The target was a thioredoxin-like fold domain-containing protein from a marine sediment metagenome, possibly one domain of a longer chain. Its site, a stretch of strands and adjoining loops, was approached with a nanobody.

Target sequence: MKPNKVSITIISIPDCPPCDKLKIIIDDLLANNKFLKKYVTEVSIKRFSKKHNEFPVFQIYNNETGNLVYEVIGCYGQATVFWKLIKWIMPNGK

Starting nanobody: EVQLVESGGGVVQPGGSLRLSCVASRISVRDNFMAWYRQTPGNQRDWLATITIKGNTFYADSVKGRFTVSRDNAKNTVYLQMNSLRPEDTALYYCRDNSDDYWGQGTLVTVSS

Backbone model:
Amino acid sequence: MKPNKVSITIISIPDCPPCDKLKIIIDDLLANNKFLKKYVTEVSIKRFSKKHNEFPVFQIYNNETGNLVYEVIGCYGQATVFWKLIKWIMPNGK
Amino acid sequence: EVQLVESGGGVVQPGGSLRLSCVASRISVRDNFMAWYRQTPGNQRDWLATITIKGNTFYADSVKGRFTVSRDNAKNTVYLQMNSLRPEDTALYYCRDNSDDYWGQGTLVTVSS
């Protein structure tokens, strides 16, 4: 099965150190891992969400369906973010 | 009260073209993953195309090369340009905000000679 291409969205607010930290973690992962760089095609910052009251919100979309496949609130360490990305990039059906 | 309103459906001959529009209210098409789907009677809705927040586009194999998704952020509108239409493209076409899971009501496309 082929790996999936995914997109990351970070929902952020002004003056949010954990939001900034999550962005740095994601940037570091993509800069230092060629596999992730190939399969994470987009990282976007969304400046607000009426549906969320805690931030950051880390989102993963499957590019080949457009679906939001993963959403979690908070900033996790680099290893945790890495394995969340691998889970949704690696083949698991459609 | 998010609303997605599709338009531009109609009857067209095989080989023809149509452009569908999806005007959004209460969300910004710039800030969300927007997608087009279609549905024939008795079947699930089939994904056709996505436009991402940064404007990248992705297509189902069945429409790749014939359909083009685009958007106009100033008009808060997403488009589906459909070329080289075939009878099997006859369906109810839906716009969806995949980020927030909102659906339009659909616009009917009939491809018939």

All structures and outcomes here were computed, not measured. Residues were numbered sequentially along each chain, without an antibody numbering scheme. Mutations were always in the nanobody, and each design was built on and compared with the best so far, called the working design.

## Design 1: F33W and T52N

F33 in CDR1 lay against target S7 and Y61, and T52 in CDR2 hydrogen-bonded to target E42. The predicted outcome was a loss of binding, so the starting nanobody remained the working design. W33 added target G66 and N52 still bonded to E42, but binder K54 lost its backbone hydrogen bond to E42. The larger side chains may have nudged CDR2 out of place.

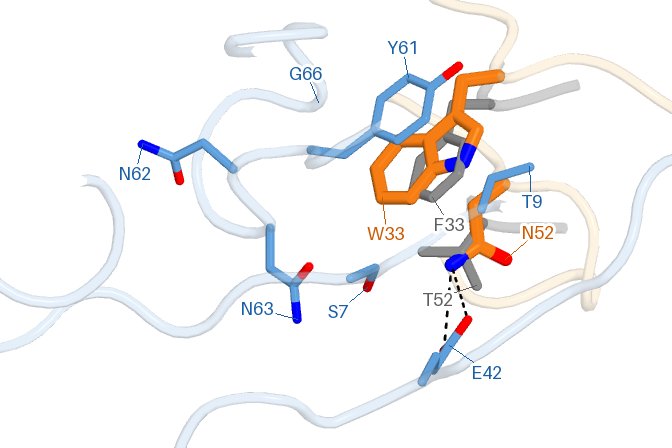
F33W and T52N near target S7, E42, Y61 and G66, with old side chains gray, new ones orange and target residues blue. Only one of the repeated predictions is pictured each time, with dashes for its possible hydrogen bonds; only those that persist from model to model count as bonds in the text.

## Design 2: R96N and Y102L

In CDR3, R96 hydrogen-bonded to target N67, while Y102 grazed target K51. The mutant was predicted to stick far worse than the working design and was dropped. It had no reliable pose, leaving the cause unclear.

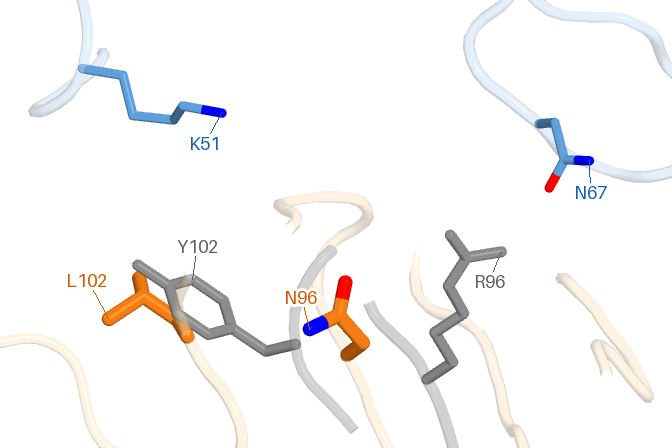
R96N and Y102L with target K51 and N67.

## Design 3: F33L and S99F

F33 and CDR3's S99 both met target Y61, by packing and hydrogen bonding respectively. Predicted affinity trailed that of the working design by a wide margin, and neither mutation was kept. The binder could not be placed with confidence. Removing both a ring and a hydroxyl from beside Y61 was a plausible cause.

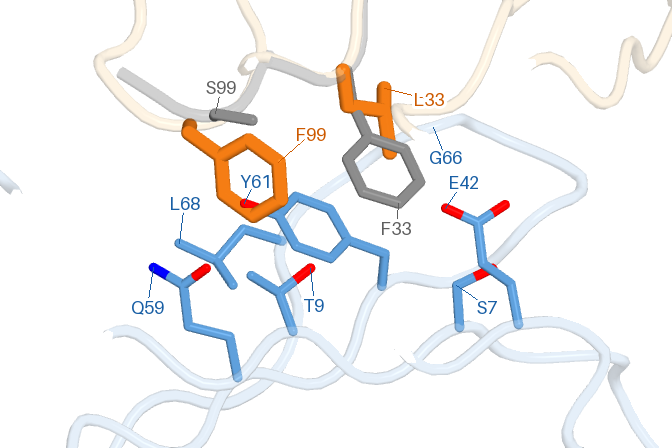
F33L and S99F laid onto the earlier pose, near target S7, Y61 and L68.

## Design 4: F58W and N98L

F58 in CDR2 rested on target N63. N98 in CDR3 touched target G66 and hydrogen-bonded to its backbone. The model expected improved binding, and this became the working design.

W58 reached target S7 as well as N63, and L98 settled against target Y61. Binder W47 and R96 lost hydrogen bonds to target T65 and N67. Broader nonpolar packing probably outweighed those losses, though neither mutation could be credited alone.

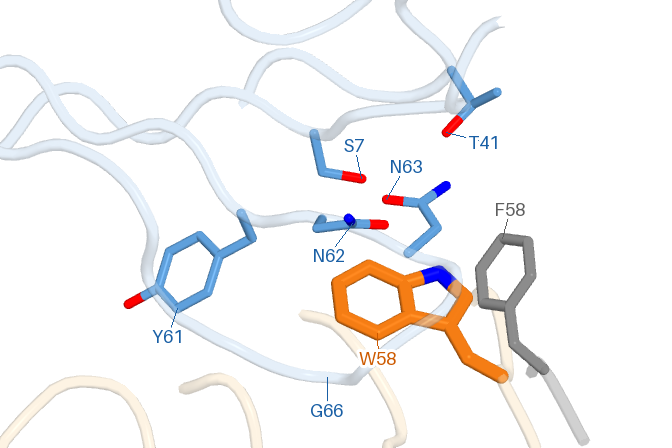
F58W near target S7, Y61, N63 and G66.

## Design 5: I53L and L98I

I53 in CDR2 leaned on target S44, and L98 on target Y61. With these mutations, predicted affinity fell, and both were discarded. L53 added a backbone hydrogen bond to target E42 and I98 added target G66. However, binder S99 left target K46 and binder D100 lost its bond to target S49, suggesting an unfavorable shift in CDR3.

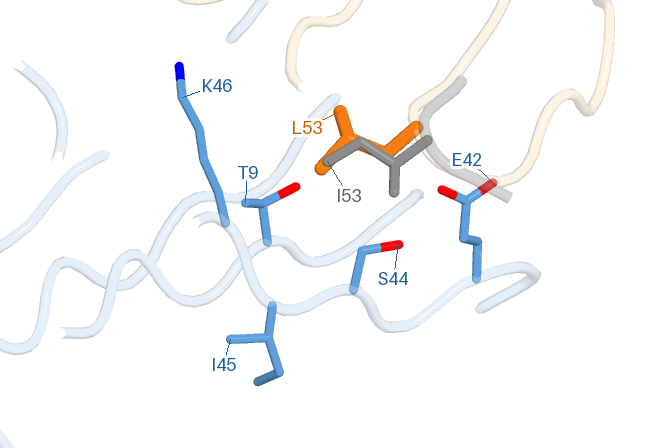
I53L near target E42, S44 and K46.

## Design 6: I53W and D100I

I53 touched target S44. D100 in CDR3 formed a salt bridge with target K46 and hydrogen bonds to S49 and, through its backbone, K51. Modelled binding was far weaker, and the working design stood. No dependable pose emerged. Isoleucine could not supply the salt bridge, and tryptophan may have been too bulky.

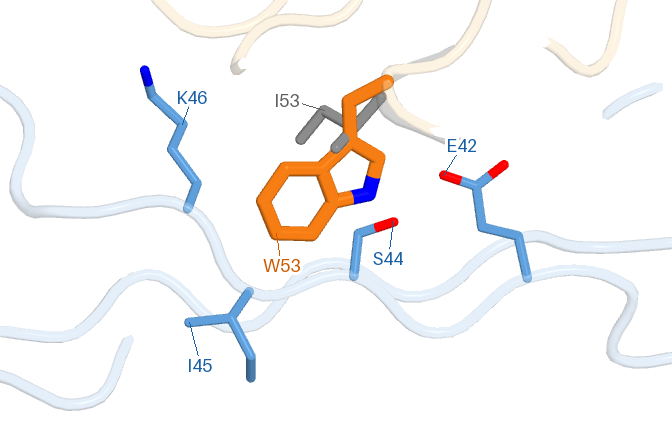
I53W laid onto the earlier pose, near target E42, S44 and K46.

## Design 7: R26S and D100E

R26 in CDR1 had no lasting target contact, while D100 engaged target K46, S49 and K51. The computed outcome was a gain in binding, and both mutations were carried forward.

E100 kept the salt bridge and the S49 bond, and hydrogen-bonded to the backbone of target K50 and K51. S26 only brushed target F48 and K50. Glutamate's extra carbon probably gave better reach into this loop, although removing an arginine near a lysine-rich patch may also have helped.

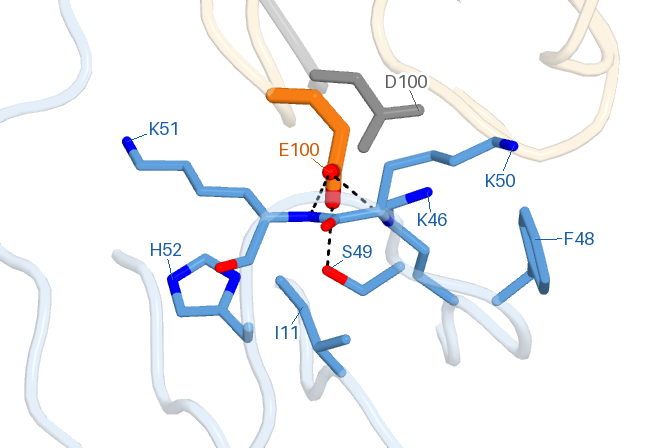
D100E near target K46, S49, K50 and K51.

## Design 8: D31H and Y102M

D31 in CDR1 held target K46 through a salt bridge and a backbone hydrogen bond, and bonded to the backbone of target R47 and F48. Y102 skimmed target K50. The mutant was expected to stick much worse and was set aside. H31 scarcely reached K46, and M102 made no steady contact. Losing the acid's polar network likely contributed.

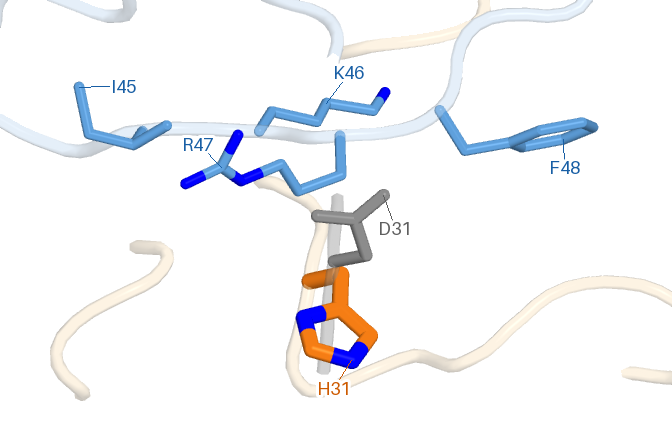
D31H near target K46, R47 and F48.

## Design 9: D31Q and W58Q

D31 engaged target K46, R47 and F48, while W58 covered target S7, Y61, N63 and G66. Predicted affinity lagged far behind that of the working design, which was retained. The pose was uncertain. Glutamine offered neither aspartate's charge nor tryptophan's broad face, so two anchors may have gone together.

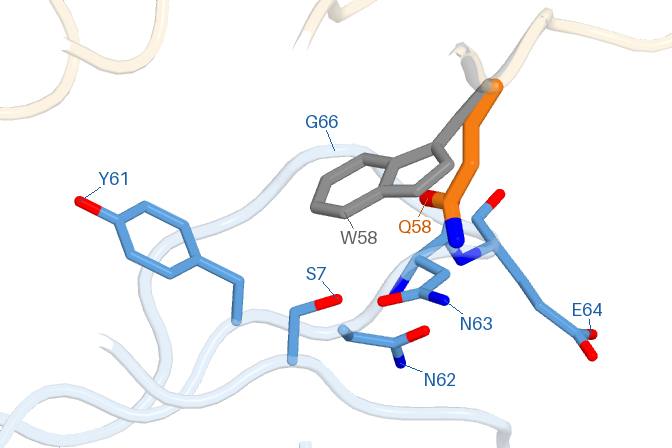
W58Q laid onto the earlier pose, near target S7, Y61, N63 and G66.

## Design 10: L98V and Y102F

By this stage, L98 only lightly touched target Y61, G66 and L68, and Y102 grazed target K50. The model anticipated improved binding, and this became the working design.

V98 sat against Y61 and F102 against K50. Binder S26 and I27 also engaged K50, and binder S99 gained a backbone hydrogen bond to target K51. A compact valine and a ring without its hydroxyl may have let the loops settle closer, though their effects were not separated.

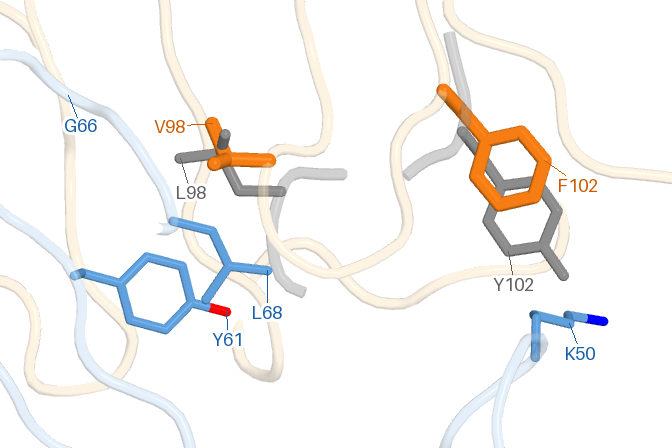
L98V and Y102F with target K50, Y61, G66 and L68.

## Design 11: D31A and K54R

D31 now held target K46 only by a backbone hydrogen bond. K54 in CDR2 made one to target E42 and lay against E42 and S44. Predicted affinity declined, and the pair was dropped. A31 hardly met K46, and binder I53 also slipped off it. R54 kept E42 but exchanged S44 for a bond to the target V43 backbone. A looser hold on K46 was a possible explanation.

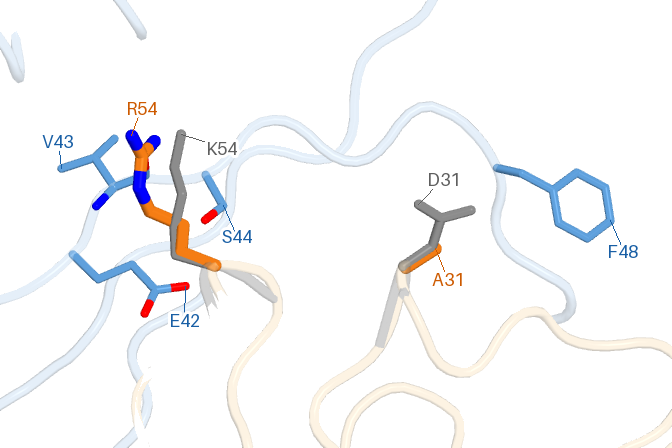
D31A and K54R near target E42, V43, S44 and F48.

## Design 12: F33V and W58F

F33 spanned target S7 and Y61, and W58 lay on target K5, T41 and N63. Computed binding was much weaker, so neither mutation was adopted. V33 retained only Y61 and F58 only N63. The smaller side chains apparently covered too little of the surface.

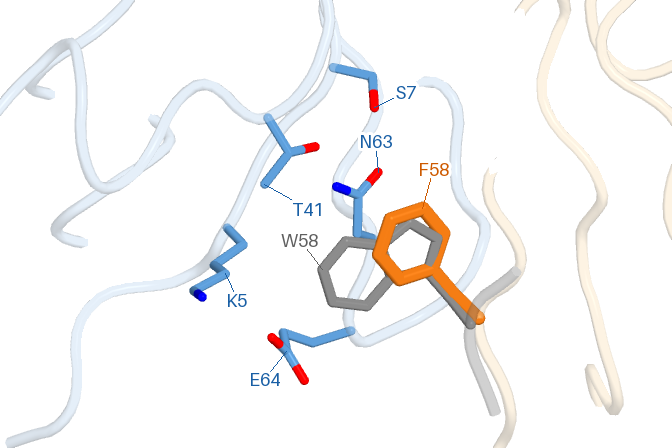
W58F near target K5, T41 and N63.

## Design 13: F33Y and K54V

F33 contacted target S7 and Y61, and K54 contacted target E42 and S44. The predicted outcome was a large loss of binding, leaving the working design unchanged. The modelled binder moved to another patch, where Y33 met target I13, E54 and F55, and V54 touched target E54. An added hydroxyl or a missing positive charge near E42 may have disfavored the original site.

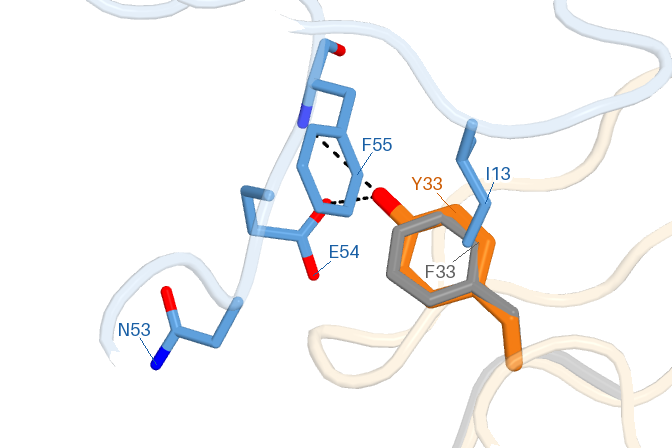
F33Y, with the old binder laid onto the new pose, near target I13, E54 and F55.

## Design 14: T50I and N56L

In CDR2, T50 brushed target G66, and N56 hydrogen-bonded to target E42. The mutant was predicted to stick far less well and was discarded. No trustworthy pose was found. Leucine could not donate asparagine's side-chain hydrogen bond, perhaps leaving E42 beside an unsuitable greasy group.

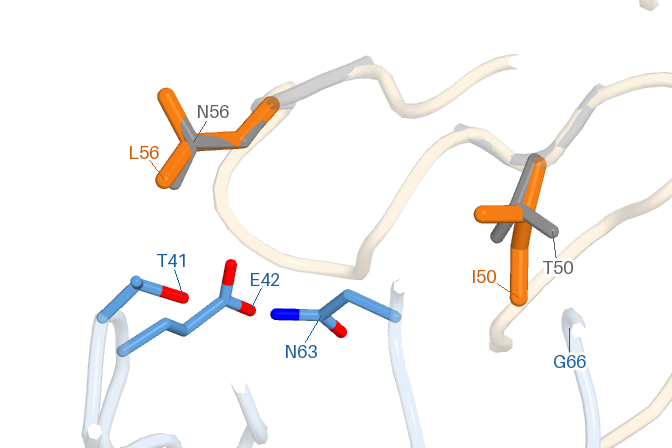
T50I and N56L laid onto the earlier pose, near target E42 and G66.

## Design 15: F33V and E100D

F33 rested on target S7 and Y61, while E100 paired with target K46 and bonded to S49, K50 and K51. Expected affinity fell well short of the working design's, and neither mutation was kept. V33 again lost S7, and D100 kept only its salt bridge. Aspartate seemed too short to serve both K46 and the loop here, but F33V could also have driven the loss.

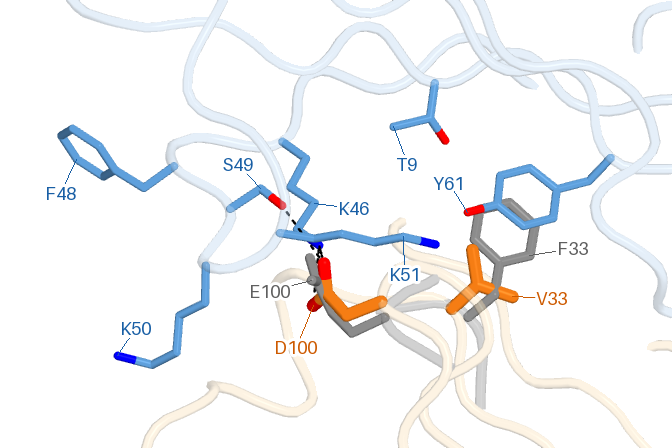
F33V and E100D with target K46, S49, K50, K51 and Y61.

## Design 16: N32E and W58F

N32 in CDR1 hydrogen-bonded to target K46, and W58 touched target K5, T41 and N63. The model expected diminished binding, and the working design stayed. E32 formed a salt bridge with K46, but binder D31 lost its bond there, and binder S26 and I27 left target K50. F58 again reached only N63. The new charge pair apparently could not offset these losses.

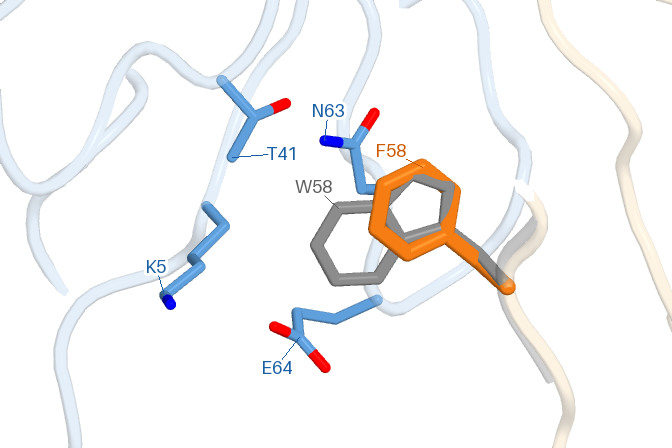
W58F near target K5, T41, N63 and E64.

## What the target wanted

Design 10 was the best overall, with predicted binding far stronger than the start's and a confidently modelled interface. It carried R26S, F58W, N98V, D100E and Y102F.

Final nanobody: EVQLVESGGGVVQPGGSLRLSCVASSISVRDNFMAWYRQTPGNQRDWLATITIKGNTWYADSVKGRFTVSRDNAKNTVYLQMNSLRPEDTALYYCRDVSEDFWGQGTLVTVSS

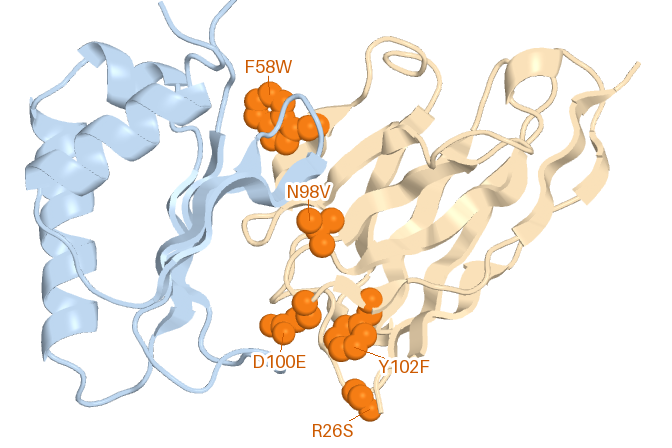
The whole final complex, target pale blue and binder pale orange, with side chains that differ from the start as orange spheres.

Because mutations came in pairs, individual preferences remained inferences. On the strands and nearby loops, the predictions favored shaped packing from the binder: phenylalanine at 33 against target S7 and Y61, a compact valine at 98 on Y61, and a broad tryptophan at 58 across target K5, T41 and N63. Target E42 was best served by the hydrogen-bond donors of binder T52, K54 and N56, and target Y61 also bonded to binder S99.

Around target K46 to K51, the predictions favored a long acidic side chain at binder position 100, with D31 and N32 also holding K46. Binder F102 and I27 supplied nonpolar surfaces for target K50.

They disfavored designs that replaced F33 or D31, shrank W58, removed the ring at 102, or put hydrophobic side chains in place of the polar ones at 54, 56, 99 and 100.